# Refining a nanobody against peptidyl-prolyl cis-trans isomerase C

The target is Escherichia coli peptidyl-prolyl cis-trans isomerase C: AKTAAALHILVKEEKLALDLLEQIKNGADFGKLAKKHSICPSGKRGGDLGEFRQGQMVPAFDKVVFSCPVLEPTGPLHTQFGYHIIKVLYRN

The starting nanobody, numbered sequentially along its chain, is: QLQLVESGGGLVQAGGSMRLSCAASRNIIDYEMGWHRQAPGKQRELVAKILGEVTDYADSVKGRFTISRDNTKNTVYLQMNSLKVEDTAVYYCAAESPHRNRHYWGQGTQVTVSS

The predicted pose of the binder on its target:
Amino acid sequence: AKTAAALHILVKEEKLALDLLEQIKNGADFGKLAKKHSICPSGKRGGDLGEFRQGQMVPAFDKVVFSCPVLEPTGPLHTQFGYHIIKVLYRN
Amino acid sequence: QLQLVESGGGLVQAGGSMRLSCAASRNIIDYEMGWHRQAPGKQRELVAKILGEVTDYADSVKGRFTISRDNTKNTVYLQMNSLKVEDTAVYYCAAESPHRNRHYWGQGTQVTVSS
Repeated sequence: AKTAAALHILVKEEKLALDLLEQIKNGADFGKLAKKHSICPSGKRGGDLGEFRQGQMVPAFDKVVFSCPVLEPTGPLHTQFGYHIIKVLYRN
Repeated sequence: QLQLVESGGGLVQAGGSMRLSCAASRNIIDYEMGWHRQAPGKQRELVAKILGEVTDYADSVKGRFTISRDNTKNTVYLQMNSLKVEDTAVYYCAAESPHRNRHYWGQGTQVTVSS
């Protein structure tokens, strides 16, 4: 089964998500921004979601993770939880 | 699997207070925890939810109810103050991952508010 590992930031407001995404694209440390801004508990771990199998994430998240360019920040993805920024570290 | 067991419900007079507990069978730190309720003949509705330190409440309970969590005890609480007859319902604890396709429900606890 296919697997991936990713970093993640979740925020409530789209404006903040877009600002963070731009900062990361310009070289800002994803992990530091996750610790500062993410409302997801993984934020305290720099956004690290660890490794997971395809199909283990909610459908919209899973689709992005297994299609987006590796090591490029992607988002914002809107869900009932807010706006997600995702950086896939690797896929197997 | 994550099991959720609610307790603390019962009968209370209008204007009174009650605290519900939801014990989880294992670590809940990475889940959004929530309380929902279902009154007779009504659809289940969200009451309160908490993800990390961020809380959100239904308009009908804002200022009266407080959700909190103790991750060391794998327990979520709902403090209900200034109770009204319309708060009468079965209250359910729920856990949902913000990114994994997992969610769980408890069996519910009855809260009855008498006038």

All structures and effects on binding here are a prediction model's plausible guesses, not measurements.

## 1. Position 53

The first candidate changes the binder's glutamate 53 to aspartate in CDR2, and predicted binding is essentially unchanged. Glu53 only grazes the target's Lys44. Aspartate keeps the charge on a shorter side chain, but the modelled complex is too uncertain to show its contacts. The starting design remains the current lead.

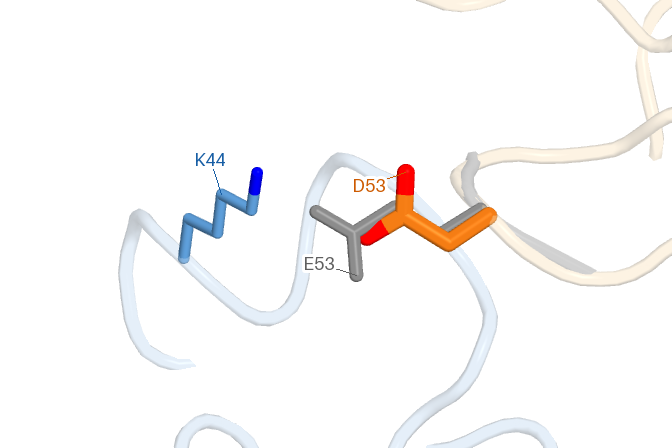
Glutamate 53 to aspartate near the target's Lys44, with the old side chain gray, the new one orange and the target blue. In every panel, a dashed line is a polar contact in that particular model; the text counts only contacts that most of the models share.

## 2. Positions 99 and 101

Changing histidine 99 to tyrosine and asparagine 101 to proline, both in CDR3, reduces predicted binding. In the current lead, His99 rests against the target's Leu49, Met57 and Phe61, and the backbones of His99 and Asn101 hydrogen-bond to those of the target's Val58 and Gln56, respectively. The candidate cannot be placed reliably. Tyrosine may be too bulky, or proline may disturb the backbone pairing at 101.

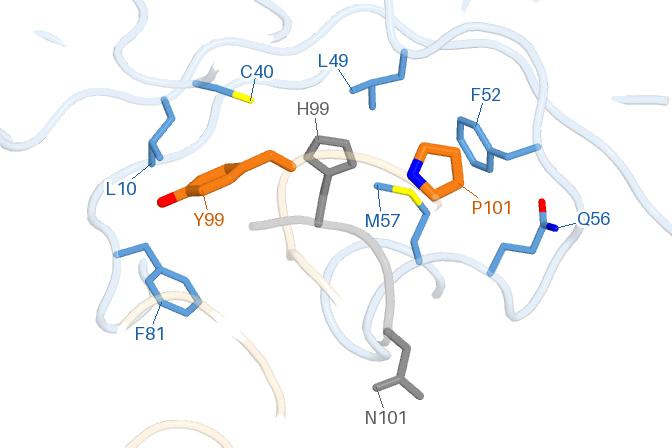
Histidine 99 to tyrosine and asparagine 101 to proline, with target residues including Leu49, Gln56 and Met57.

## 3. Positions 97 and 101

This candidate changes serine 97 to leucine and asparagine 101 to leucine, and computed binding goes down. Ser97 only brushes the target's Phe81, while Asn101 lies against its Val58. Larger hydrophobic side chains might distort CDR3, but the new arrangement is too doubtful to tell.

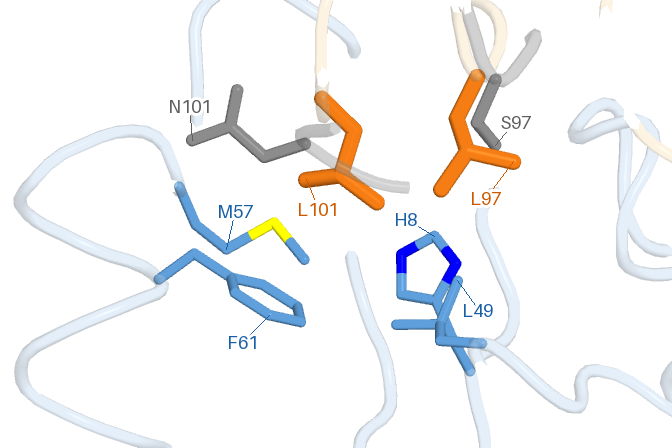
Serine 97 to leucine and asparagine 101 to leucine, with the old binder overlaid on the new pose near the target's His8, Leu49, Met57 and Phe61.

## 4. Positions 99 and 100

Together, histidine 99 to lysine and arginine 100 to isoleucine are expected to hurt binding. Arg100 hydrogen-bonds to the target's Gln56 and, like His99, leans on its Met57. No dependable binding mode emerges. A lysine charge may suit the hydrophobic pocket around position 99 poorly, and isoleucine lacks arginine's reach and polar tip.

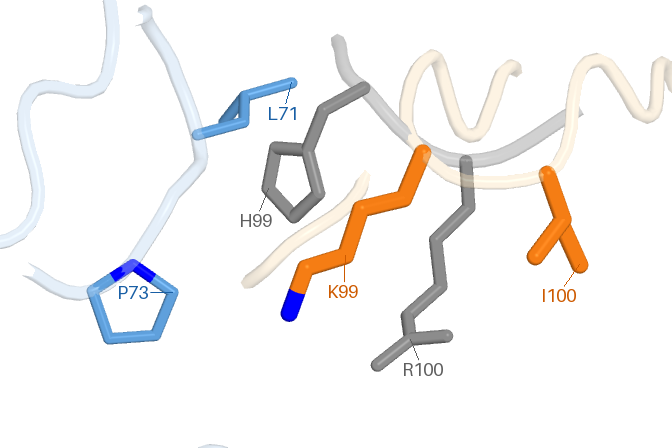
Histidine 99 to lysine and arginine 100 to isoleucine, with the old binder overlaid on the new pose near the target's Leu71 and Pro73.

## 5. Position 96

Glutamate 96 to leucine, in CDR3, is predicted to destabilize the complex. Glu96 hydrogen-bonds to the target's Gln80 and sits against its Phe81. Leucine's placement is unresolved, and its side chain cannot make that bond, although its branched shape could also be the problem.

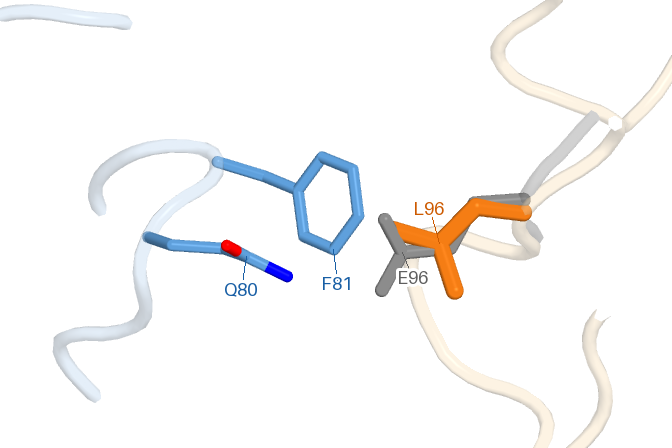
Glutamate 96 to leucine beside the target's Gln80 and Phe81.

## 6. Positions 96 and 102

With glutamate 96 to tryptophan and arginine 102 to glutamate, computed binding stays about level, so the current lead stands. Trp96 keeps contact with the target's Phe81 but gives up the bond to Gln80, and the binder's Leu51 leaves the target's Pro41. Neither residue at 102 engages the target consistently. Aromatic packing may compensate for the lost contacts.

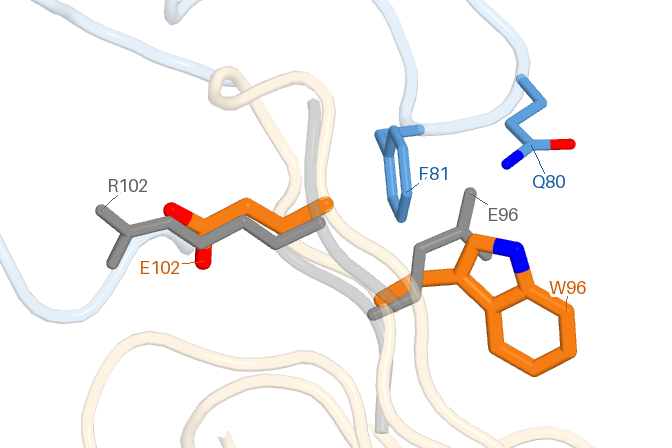
Glutamate 96 to tryptophan and arginine 102 to glutamate, with the target's Gln80 and Phe81.

## 7. Positions 32 and 54

Glutamate 32 to leucine in CDR1 is paired with valine 54 to isoleucine in CDR2, and predicted binding is reduced. Glu32 touches the target's Phe81, and Val54 its Ile39. Both replacements look reasonable beside hydrophobic partners, and without a trustworthy structure the contacts do not explain the loss.

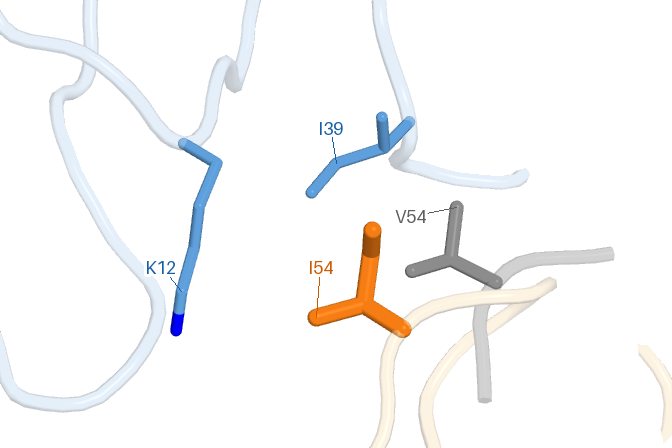
Valine 54 to isoleucine near the target's Lys12 and Ile39.

## 8. Positions 51 and 96

A candidate carrying leucine 51 to isoleucine in CDR2 and glutamate 96 to glutamine in CDR3 is inferior by the computed score. Leu51 meets the target's Pro41, while Glu96 engages its Gln80 and Phe81. Both changes preserve size, yet the model cannot settle on a placement, leaving the cause unclear.

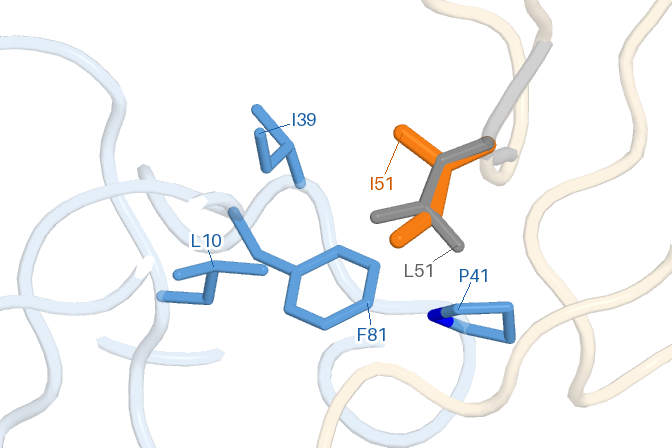
Leucine 51 to isoleucine among the target's Leu10, Ile39, Pro41 and Phe81.

## 9. Positions 97 and 99

Serine 97 to glutamate, combined with histidine 99 to tyrosine, sends computed binding down. Ser97 has little contact to lose, whereas His99 occupies the target's Leu49, Met57 and Phe61 pocket. The new contacts are uncertain. Both Tyr99 candidates fare worse, which suggests crowding, though neither tests tyrosine alone.

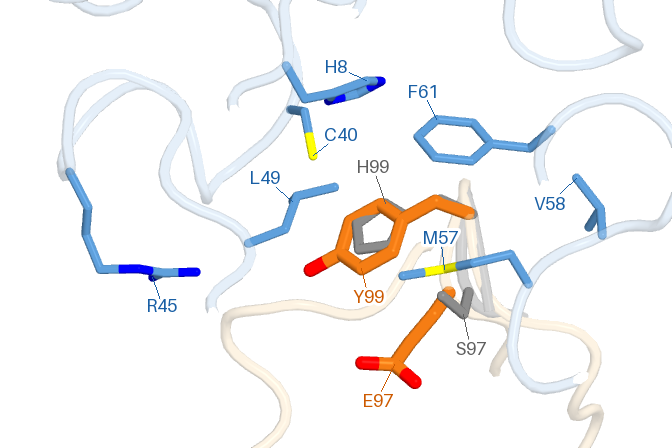
Serine 97 to glutamate and histidine 99 to tyrosine, with target residues including Leu49, Met57 and Phe61.

## 10. Position 99

Histidine 99 to proline improves predicted binding, and this candidate becomes the current lead. Pro99 retains the packing against the target's Leu49, Met57 and Phe61 and the backbone bond to Val58, and also reaches His8. Its compact, nonpolar ring plausibly fits the pocket better, as might be expected of an enzyme that acts on prolyl bonds.

Elsewhere, the binder's Asp30 trades its salt bridge with Arg45 for contact with the target's Pro41, and Leu51 shifts from Pro41 to Ile39. The binder's Lys49 gains a hydrogen bond to the target's Gln80 backbone, while Glu96 loses its bond to that residue.

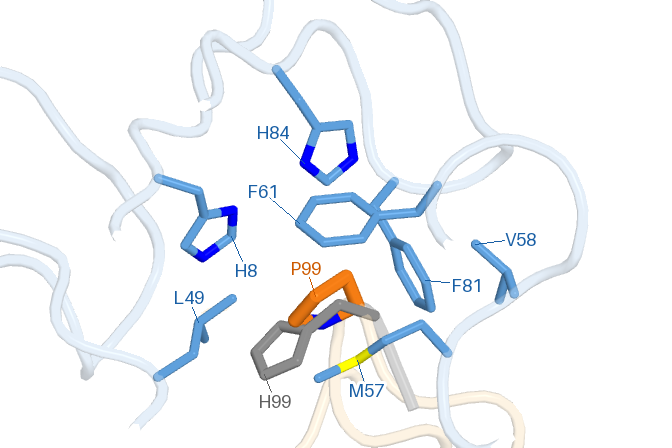
Histidine 99 to proline, with target residues including His8, Leu49, Met57, Val58 and Phe61.

## 11. Position 101

On the Pro99 lead, asparagine 101 to arginine is expected to hurt binding. Arginine keeps the contacts with the target's Gln56, Met57 and Val58 and adds a hydrogen bond to its Gly55 backbone. Elsewhere, Asp30 and Leu51 regain their original partners, but Pro99 loses the target's His8 and Lys49 its bond to Gln80. The extra bond may come at the cost of how the whole binder sits.

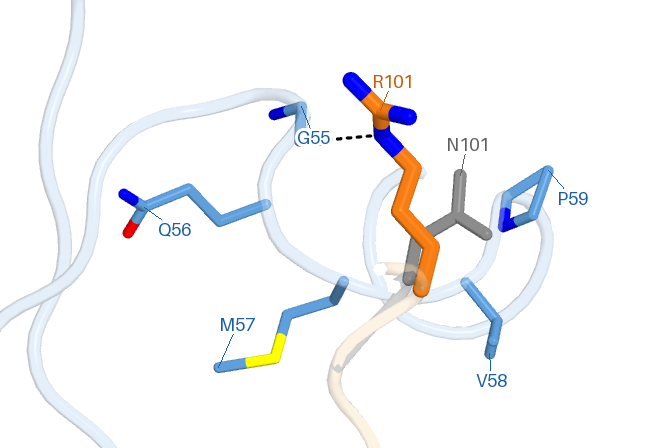
Asparagine 101 to arginine along the target's Gly55 to Pro59 stretch.

## 12. Positions 51 and 55

Two CDR2 changes, leucine 51 to valine and threonine 55 to aspartate, are predicted to destabilize the complex. Val51 still touches the target's Ile39, but Asp55 loses the bond that Thr55's backbone makes to the target's Lys12. The binder's Lys49 also releases Gln80. These losses may outweigh Asp30's restored salt bridge to the target's Arg45.

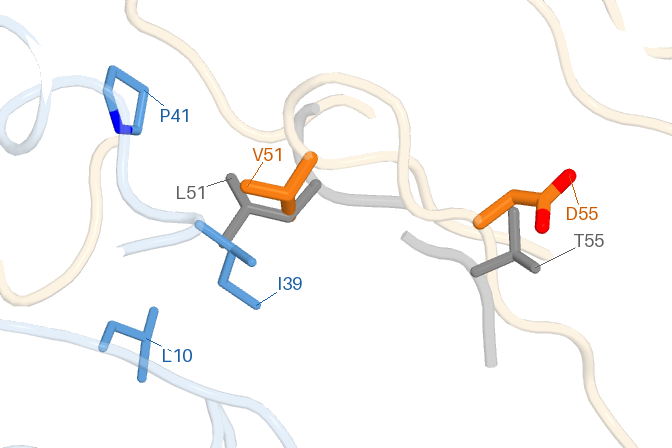
Leucine 51 to valine and threonine 55 to aspartate, with the target's Leu10, Ile39 and Pro41.

## 13. Positions 51 and 98

Changing leucine 51 to tyrosine and proline 98 to glutamate leaves predicted binding about the same, and neither is kept. Tyr51 exchanges the target's Ile39 for Leu10, Pro41 and Phe81. Pro98 lies against the target's Leu10 and Phe81, whereas Glu98 touches Val58 and Phe81 and hydrogen-bonds to Thr79 and His84. The target's Gln80 gains a bond from Glu96 but loses that from Lys49. The cost of burying a charge may offset the added contacts.

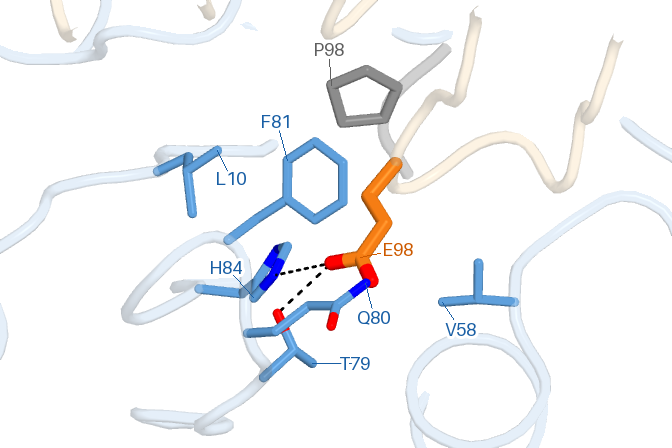
Proline 98 to glutamate, with target residues including Val58, Thr79, Phe81 and His84.

## 14. Position 32

Glutamate 32 to leucine, now alone, makes little difference to computed binding. Glu32 scarcely reaches the target's Phe81 in the current lead, while leucine settles against it, and the binder's Asp30 gains a salt bridge to the target's Lys44. The contacts do not explain why no benefit follows, and Glu32 stays.

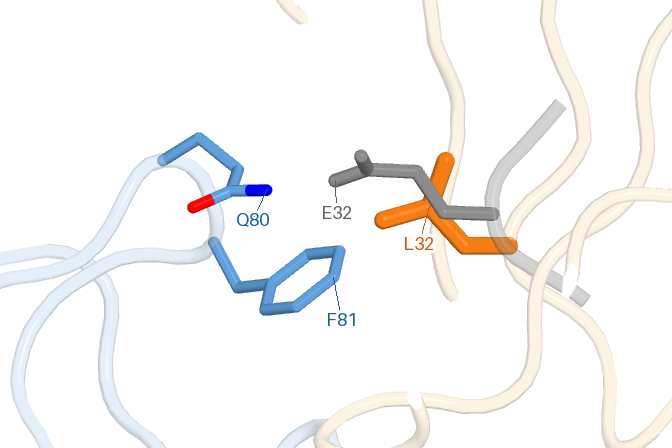
Glutamate 32 to leucine beside the target's Gln80 and Phe81.

## 15. Positions 51 and 96

Leucine 51 to isoleucine and glutamate 96 to glutamine return, and computed binding goes up, so both join Pro99 in the current lead. Ile51 holds the target's Ile39 and adds Pro41, while Gln96 stays against Phe81 and adds a hydrogen bond to Gln80. Either isoleucine's branching or glutamine's neutral amide could be responsible. The same pair fares worse with His99, suggesting that Pro99 seats the binder in a way that accommodates them.

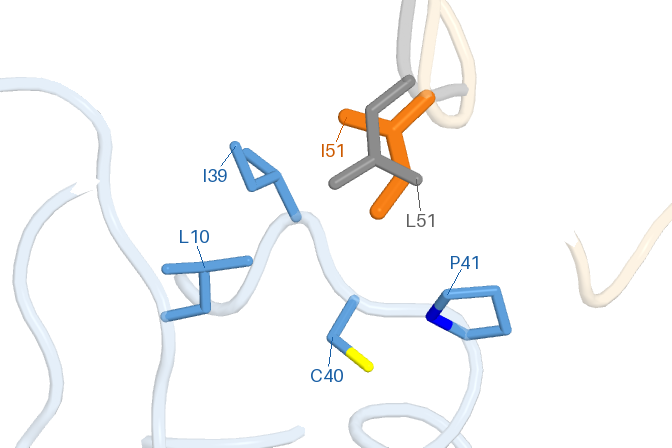
Leucine 51 to isoleucine among the target's Leu10, Ile39, Cys40 and Pro41.

## 16. Positions 53 and 103

Glutamate 53 to aspartate in CDR2, with histidine 103 to valine in CDR3, is expected to help binding, and both are carried forward. Position 53 has no lasting target contact before or after, and Val103 loses His103's faint touch on the target's Gln80. Direct contacts do not explain the gain, which might reflect loop shape.

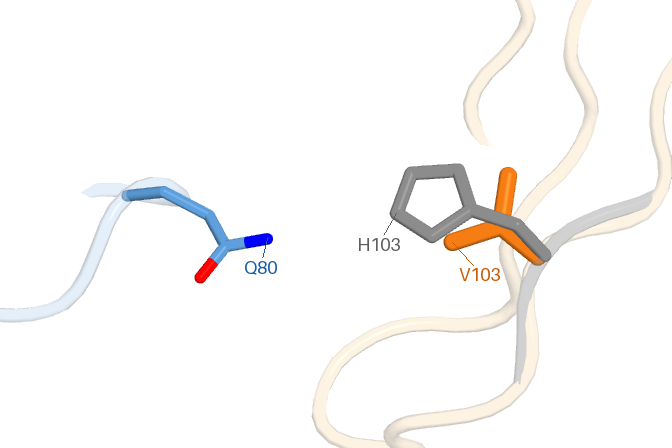
Histidine 103 to valine near the target's Gln80.

## The resulting design

Candidate 16 is the best overall, with predicted binding far better than the start's. It carries Ile51, Asp53, Gln96, Pro99 and Val103.

Its sequence is: QLQLVESGGGLVQAGGSMRLSCAASRNIIDYEMGWHRQAPGKQRELVAKIIGDVTDYADSVKGRFTISRDNTKNTVYLQMNSLKVEDTAVYYCAAQSPPRNRVYWGQGTQVTVSS

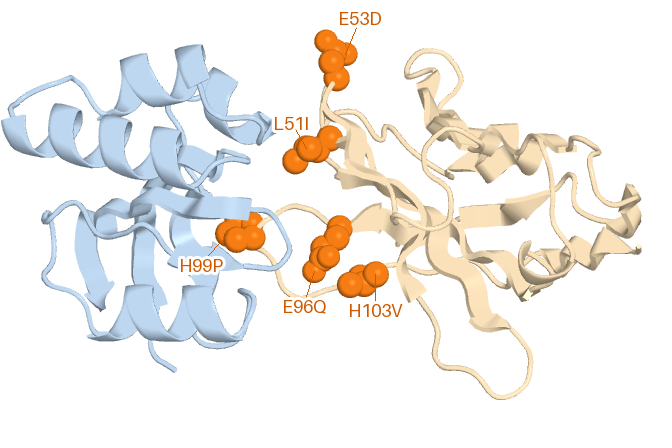
The final complex, with the target pale blue, the binder pale orange and side chains that differ from the start as orange spheres.

## What this target wants from a binder

The predictions favor a compact, nonpolar proline at binder position 99, set among the target's His8, Leu49, Met57 and Phe61. This is the only gain traced to a single change. Around it, the Pro99 and Asn101 backbones pair with the target's Val58 and Gln56, while Arg100 lies on Met57 and bonds to the Leu49 backbone.

The binder's Glu32, Gln96 and Pro98 surround the target's Phe81. Gln96's bond to Gln80 is absent from the final model, so its packing appears the steadier feature. In CDR2, the predictions favor the branched hydrophobic Ile51 and Val54 against the target's Ile39, with Ile51 also covering Pro41. Polar support comes from the binder's Asp30, paired with the target's Arg45, and Lys49, bonded to the Gln80 backbone.

The predictions argue against leucine at 96 in the starting design and against replacing Asn101. Tyrosine or lysine at 99 and aspartate at 55 also look unfavorable, though each appears only in paired changes. Extra contacts alone do not ensure better computed binding, and Ile51 with Gln96 is favored only once Pro99 is in place.